Side-chain replacements in a nanobody against 1,4-dihydroxy-2-naphthoyl-CoA hydrolase

The target is a bacterial 1,4-dihydroxy-2-naphthoyl-CoA hydrolase.

Target sequence: MLSTTRRVEFRDTDAAGIMHFSAFFPMMESAEHELLRSWGMSVMPRERGPNDVTWPRVAATCDYLAAARFEDILAINVSVLKVGNSSVQYGFDFSRDETPIAKGTLTAVCCRLDTSGLTKVPIPDSVRQLMQG

Starting nanobody, numbered sequentially along the chain: QVQLVESGGGLVRTGGSLRLSCAASGSTSSDRPTKWYRQAPGLQREWIATILPNGRTVYASSVEGRFTGSRENEETVYLYLNNLEPEDTAVYYCEVILVDTGDSYWGQGTQVTVSS

Co-folded model of the target and the binder:
Amino acid sequence: MLSTTRRVEFRDTDAAGIMHFSAFFPMMESAEHELLRSWGMSVMPRERGPNDVTWPRVAATCDYLAAARFEDILAINVSVLKVGNSSVQYGFDFSRDETPIAKGTLTAVCCRLDTSGLTKVPIPDSVRQLMQG
Amino acid sequence: QVQLVESGGGLVRTGGSLRLSCAASGSTSSDRPTKWYRQAPGLQREWIATILPNGRTVYASSVEGRFTGSRENEETVYLYLNNLEPEDTAVYYCEVILVDTGDSYWGQGTQVTVSS
Repeated sequence: MLSTTRRVEFRDTDAAGIMHFSAFFPMMESAEHELLRSWGMSVMPRERGPNDVTWPRVAATCDYLAAARFEDILAINVSVLKVGNSSVQYGFDFSRDETPIAKGTLTAVCCRLDTSGLTKVPIPDSVRQLMQG
Repeated sequence: QVQLVESGGGLVRTGGSLRLSCAASGSTSSDRPTKWYRQAPGLQREWIATILPNGRTVYASSVEGRFTGSRENEETVYLYLNNLEPEDTAVYYCEVILVDTGDSYWGQGTQVTVSS
């Protein structure tokens, strides 16, 4: 689990200064990347070893609970909700001063990219241990 | 910026042991994992262990049970190499990754040579 924050910026809002529904998704992706980095991983390693994988997204959801406004500081709690054989679902809880703002999910699939293309593979045991801890 | 220095490599007989260290210098205040890799001549770099800020350690199957990682403090981690075999001969590297920026820092490596 990782806790991080994001400020609602002008680019994230409509003309009334209310956060646009779509702005949550880039924040979720950035928070997921921070979670991976806290495990010493990257969503796309620059140097690829025999055990390196990549994580294409296959689904994303977000439920909106309360408005967020320009300049709000959102707390984002990131957790692993489900670990399958080759898939992982991350959960995201957004809040402002303990008030729930939104809840989202991202689902990614473990793949190897090689000369024959992108192939779904089981999550490596080392990574599975990090996801389940 | 972070500078890393690996040390503790050397020549050892099969079945021997070594302790490698990774010392980080420079100002970082964020929690960060430290990773150990090795690279034998002509092979791709292989991840072997990750030491989390809280001390939890995860190992590659190739070294599990023989290698042990520990965190001394925010700046220094150790990797204990036990029951070494000739196949463990490699240059051993450490890497740290800053969680907030994604910046990655590497040491220059320390050579481990296991003779039969």

Every structure and every effect on binding described here is a computed estimate, and none has been measured.

The Pro33Met mutant, modelled with the target, is seemingly a weaker binder than the starting design. Pro33, in the nanobody's CDR1, rests against Ser38, Trp39 and Gly40 of the target, where a helix runs out into a loop. With methionine there, the nanobody cannot be placed reliably. A long, flexible side chain may be hard to fit where the compact ring sat.

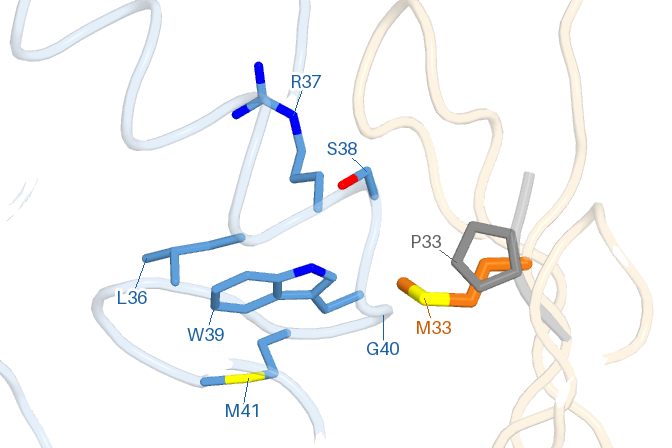
Pro33Met laid onto the earlier pose, with the old side chain gray, the new one orange and target residues Leu36 to Met41 blue. These views use one predicted model apiece and draw its polar contacts as dashes; the description keeps to bonds found in a majority of the models.

Pro33Ile + Leu52Gly + Thr101Val points to a loss of predicted affinity. Leu52, in CDR2, normally covers the target's Trp39 and Leu130, while Thr101, in CDR3, has no lasting partner. Glycine strips away that hydrophobic cover just as isoleucine puts a branched side chain beside the helix end. No convincing complex forms, and the blame cannot be divided among the three.

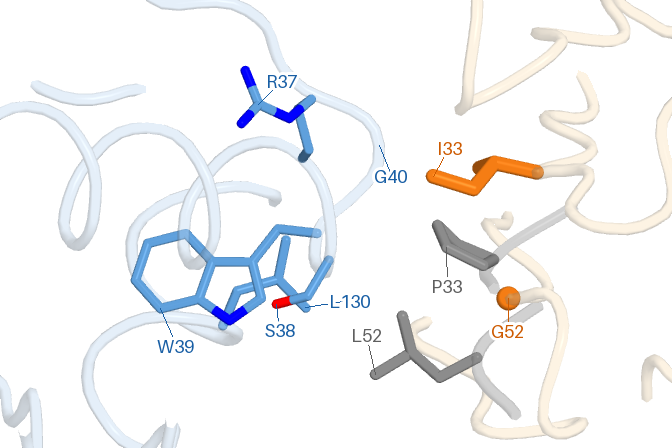
Pro33Ile and Leu52Gly beside target residues Arg37 to Gly40 and Leu130.

For Arg56Lys + Ile97Thr + Gly102Tyr, the computed verdict is a loss. In the starting design, Arg56 of CDR2 hydrogen bonds to the backbone of the target's Gln129. In CDR3, Ile97 leans on the target's Arg37 and Gly102 grazes it. The mutant has no dependable pose. Poorer packing from threonine or crowding from tyrosine could be responsible, but neither is tested alone.

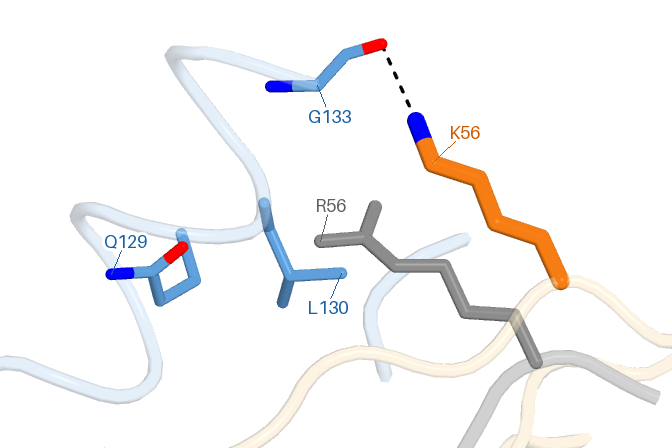
Arg56Lys with the target's Gln129, Leu130 and Gly133.

Asp100Ile appears in the model to bind more weakly. Asp100 of CDR3 only brushes the target's Arg37, yet isoleucine leaves the whole binding mode uncertain. So light a contact does not explain the loss, though the position may prefer a polar side chain.

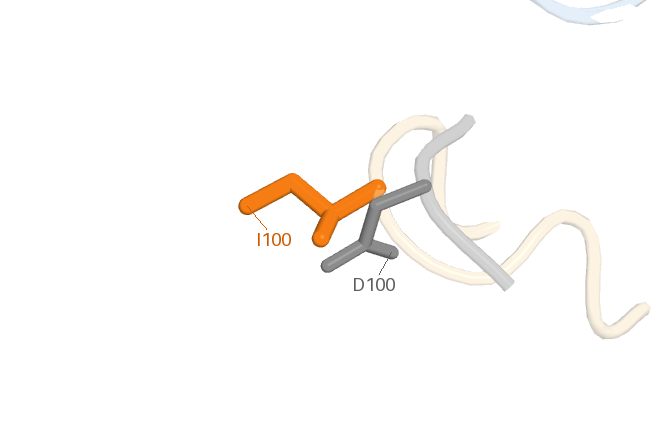
Asp100Ile laid onto the earlier pose, with no target residue near enough to draw.

Tyr59Arg registers as making little difference to predicted affinity. Tyr59, in CDR2, just reaches the target's Ser126, and arginine finds no steady partner. The position seems peripheral, and the starting design remains the running best.

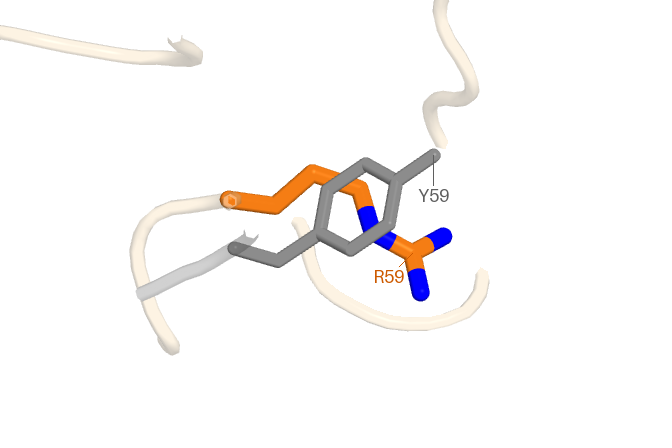
Tyr59Arg, with no target residue within drawing range.

On Val58Leu, the prediction comes down as a loss. Val58 of CDR2 sits against Ser126 and Leu130, a turn apart on a second target helix. Leucine is just one carbon larger, but the nanobody no longer docks convincingly. The likely reading is that shape matters here as well as hydrophobicity, and the short, beta-branched valine fits better.

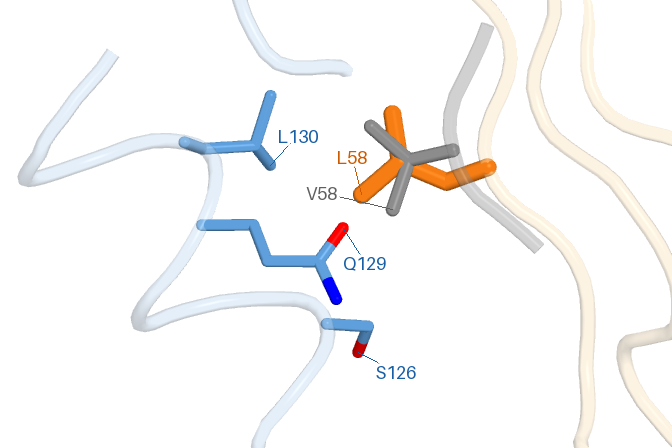
Val58Leu next to the target's Ser126, Gln129 and Leu130.

The Pro33Ala mutant is modelled as binding about as well as the running best. Alanine only skims target residues Arg37 to Gly40, and the nanobody's Val58 loses its contact with the target's Ser126. Set beside methionine, this suggests that small size matters more at position 33 than the proline ring itself. The replacement is not carried forward.

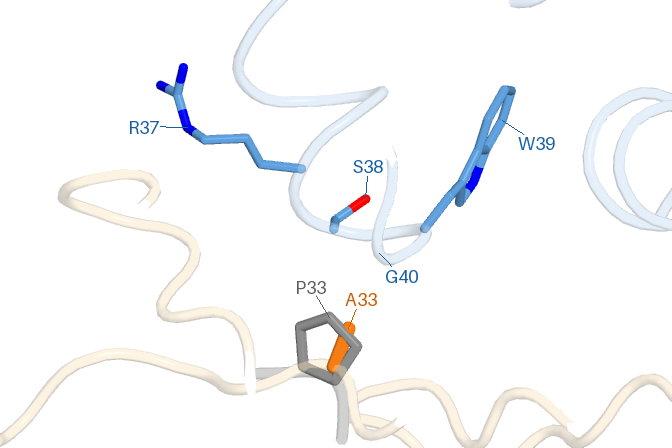
Pro33Ala alongside the target's Arg37, Ser38, Trp39 and Gly40.

Asp100Arg signals a gain in predicted affinity. Where aspartate hardly met the target, arginine forms a salt bridge with its Glu34 and a hydrogen bond to the backbone of its Thr5, on a strand. The main chain of Arg100 also hydrogen bonds to the target's Arg37. Greater reach and reversed charge plausibly account for the gain, despite the like charge of the target's Arg6 nearby. This mutant becomes the running best.

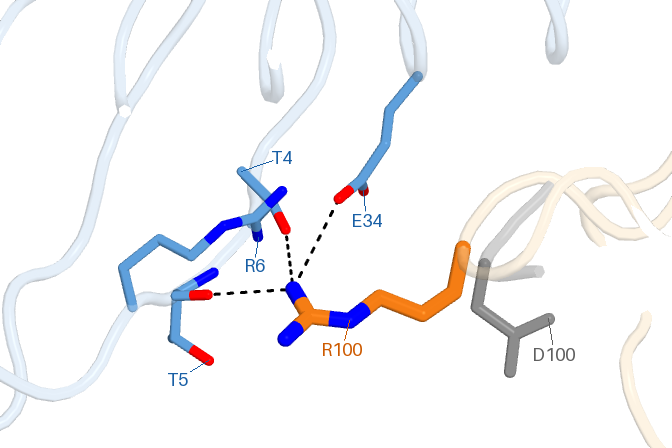
Asp100Arg with the target's Thr4, Thr5, Arg6 and Glu34.

With Val99Glu, the computed result is a loss. Val99 of CDR3 nestles against the target's Glu34, Arg37 and Ser38, with a main-chain hydrogen bond to Arg37. Glutamate keeps only the packing on Arg37, and neighbouring Arg100 loses both its salt bridge and its own main-chain bond to Arg37. Repulsion from Glu34 may be displacing the loop. New contacts from the nanobody's Trp47 and Arg56, around the second target helix, do not make up for it.

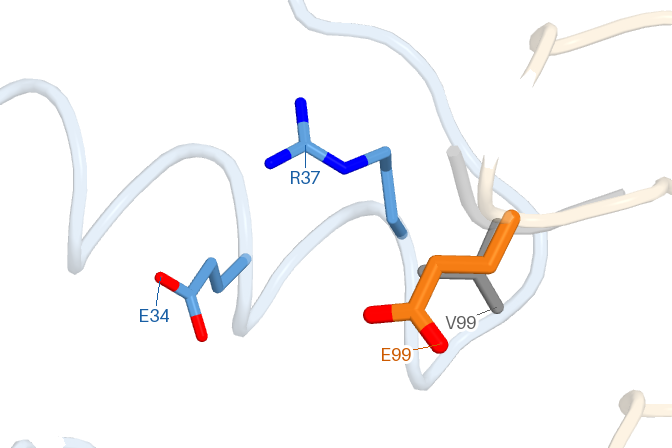
Val99Glu near the target's Glu34 and Arg37, with the old binder laid onto the new pose.

The Arg56Lys mutant, modelled in the complex, is seemingly a stronger binder. Lysine keeps the hydrogen bond to the backbone of the target's Gln129, and the new contacts arise elsewhere: the nanobody's Trp47 meets the target's Ser126, and Val58 meets Gln129. A slimmer cation may let this face settle closer to the helix. That also makes lysine a less likely culprit in the earlier triple mutant, although the background differs. Lys56 joins Arg100 in the running best.

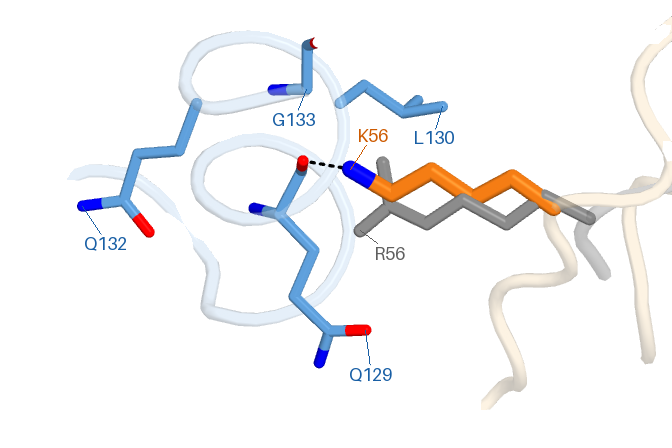
Arg56Lys among the target's Gln129, Leu130, Gln132 and Gly133.

Arg32Lys + Leu52Ser + Val99Ala points to a large drop in predicted affinity. Arg32 of CDR1 makes no persistent contact, but the other two replacements trim hydrophobic side chains, one over the target's Trp39 and Leu130 and the other over its Glu34 and Ser38. Thinning both patches at once could explain why no reliable pose emerges.

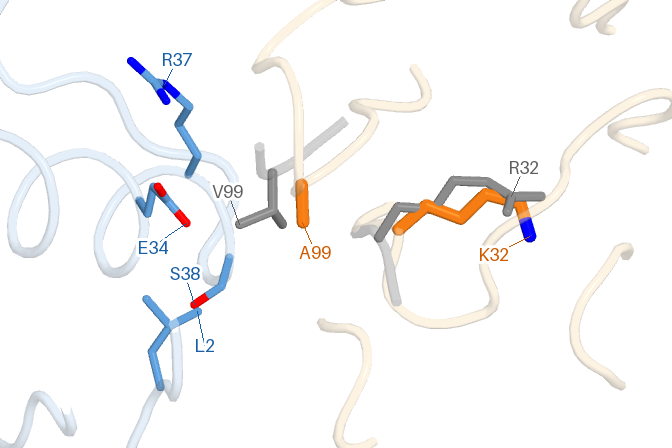
Val99Ala and Arg32Lys laid onto the earlier pose, with the target's Leu2, Glu34, Arg37 and Ser38.

For Pro33Glu + Leu52Asn + Tyr59Arg, the computed verdict is a heavy loss. Pro33 and Leu52 both lie against the target's Trp39, and with a charged and a polar residue in their places the complex is no longer well defined. Tyr59Arg was neutral in the starting design, so suspicion falls on those two, whose polar groups would be costly to bury.

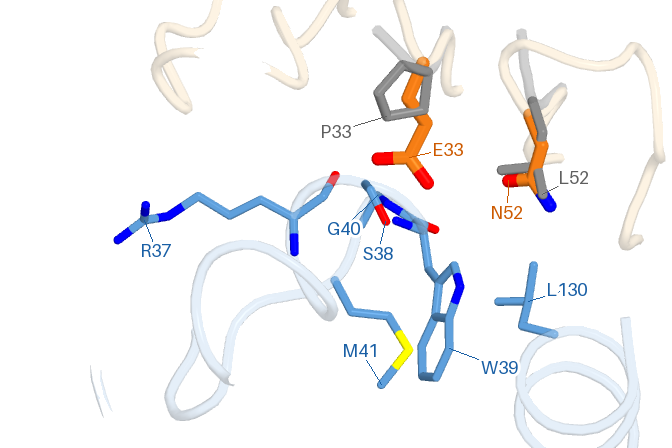
Pro33Glu and Leu52Asn laid onto the earlier pose, beside target residues Arg37 to Met41 and Leu130.

Lys35Asp + Leu52Asn + Lys56His looks, as modelled, like a far weaker binder. The nanobody's Lys35 and Lys56 hydrogen bond to the target backbone at Gly40 and Gln129, respectively. Both sites lie near helix ends, where exposed carbonyls generally welcome a cation. Aspartate cannot donate such a bond, histidine is shorter and mostly neutral, and asparagine gives up leucine's hydrophobic surface. Any of these could contribute, and there is no trustworthy pose to tell them apart.

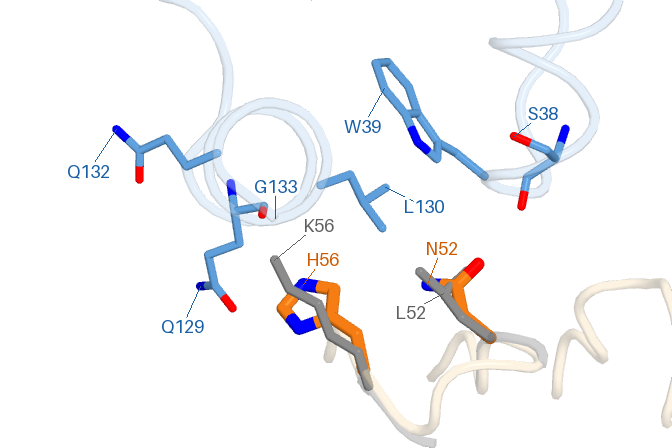
Lys56His and Leu52Asn laid onto the earlier pose, with target residues including Ser38, Trp39, Gln129 and Leu130.

Asn54Phe registers as a steep fall in predicted affinity. Asn54 has no stable contact with the target, yet phenylalanine leaves the nanobody without a clear placement. The contacts offer no explanation; perhaps asparagine helps to shape the CDR2 turn.

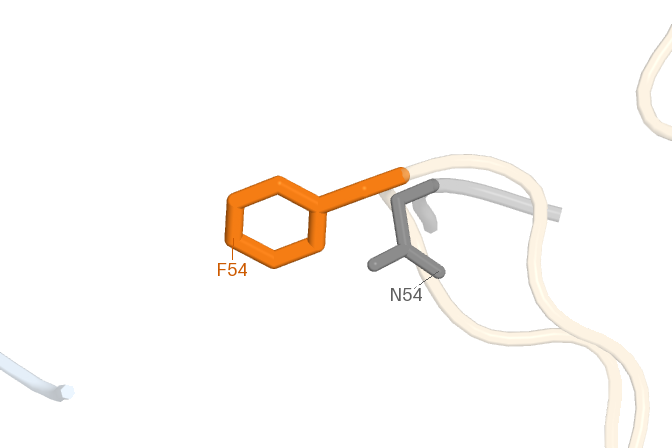
Asn54Phe, with no target residue close enough to show.

On Leu52Ser, the prediction comes down as a large loss. Serine trades leucine's packing on the target's Trp39 and Leu130 for a hydrogen bond to the backbone of its Ser38. The nanobody's Pro33 also leaves Trp39 and picks up Arg37, while Val58 parts from Gln129. Lys56 gains contact with Leu130 and Arg100 bonds to the target's Thr5 backbone, but these apparently cannot repay the uncovering of the tryptophan. The running best is unchanged.

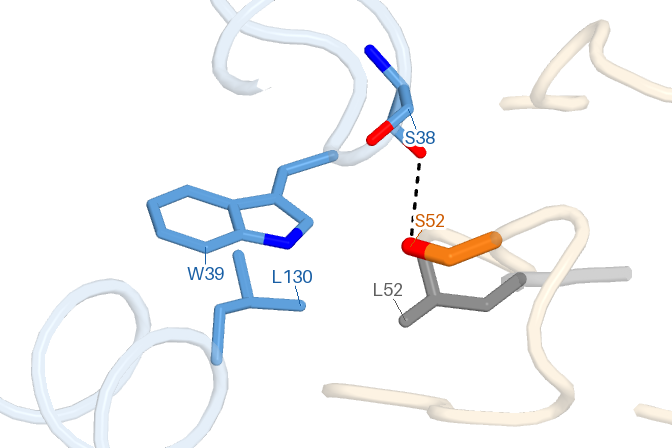
Leu52Ser facing the target's Ser38, Trp39 and Leu130.

The Pro33Ala + Leu52Ser + Pro53Ala mutant, modelled with the target, is seemingly a far stronger binder. Pro53 of CDR2 had no steady contact, whereas Ala53 lies against the target's Ser38 and makes a backbone-to-backbone hydrogen bond with it. Ala33 retains contact with Ser38, and Ser52 now rests on Trp39. Lys56 exchanges its hydrogen bond to the target's Gln129 for packing on Leu130. Alanine has the backbone NH that proline lacks, and smaller neighbours may let it approach the helix end. Pro53Ala is never tested alone, however, so the credit belongs to the combination, which is kept even though Pro33Ala by itself was neutral and Leu52Ser very damaging.

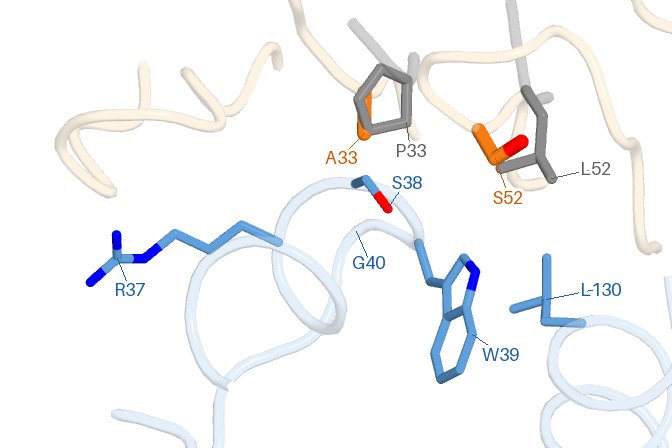
Pro33Ala and Leu52Ser with target residues Arg37 to Gly40 and Leu130.

The best design overall is therefore Pro33Ala + Leu52Ser + Pro53Ala + Arg56Lys + Asp100Arg. It is predicted to bind far better than the starting nanobody, through a confidently modelled interface.

Final sequence: QVQLVESGGGLVRTGGSLRLSCAASGSTSSDRATKWYRQAPGLQREWIATISANGKTVYASSVEGRFTGSRENEETVYLYLNNLEPEDTAVYYCEVILVRTGDSYWGQGTQVTVSS

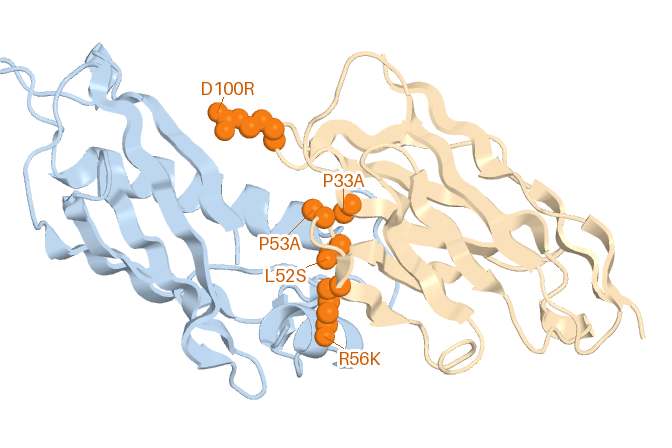
The whole final complex, with the target pale blue, the nanobody pale orange and the side chains that differ from the start as orange spheres.

The predictions favor a binder that closes around the target's helix end from Glu34 to Gly40 and also covers the helix bearing Ser126, Gln129 and Leu130. At the first site, they favor small residues together at nanobody positions 33, 52 and 53, keeping contact with the target's Trp39 while allowing a main-chain bond to its Ser38, with Lys35 donating to the Gly40 backbone. At the second, they prefer lysine to arginine at position 56 and valine to leucine at 58. In CDR3, hydrophobic Ile97 and Val99 lie along the first helix, and position 100 suits a long, positive hydrogen-bond donor. In the final model Arg100 bonds to the target's Thr4 and Arg37 without the Glu34 salt bridge, so its value may not rest on any one partner.

The predictions argue against methionine at nanobody position 33, an acid at 99, isoleucine at 100 and phenylalanine at 54. They also disfavor giving up Leu52 in isolation: every mutant that replaces it while keeping Pro53 fares worse, and serine is favored there only alongside alanines at 33 and 53.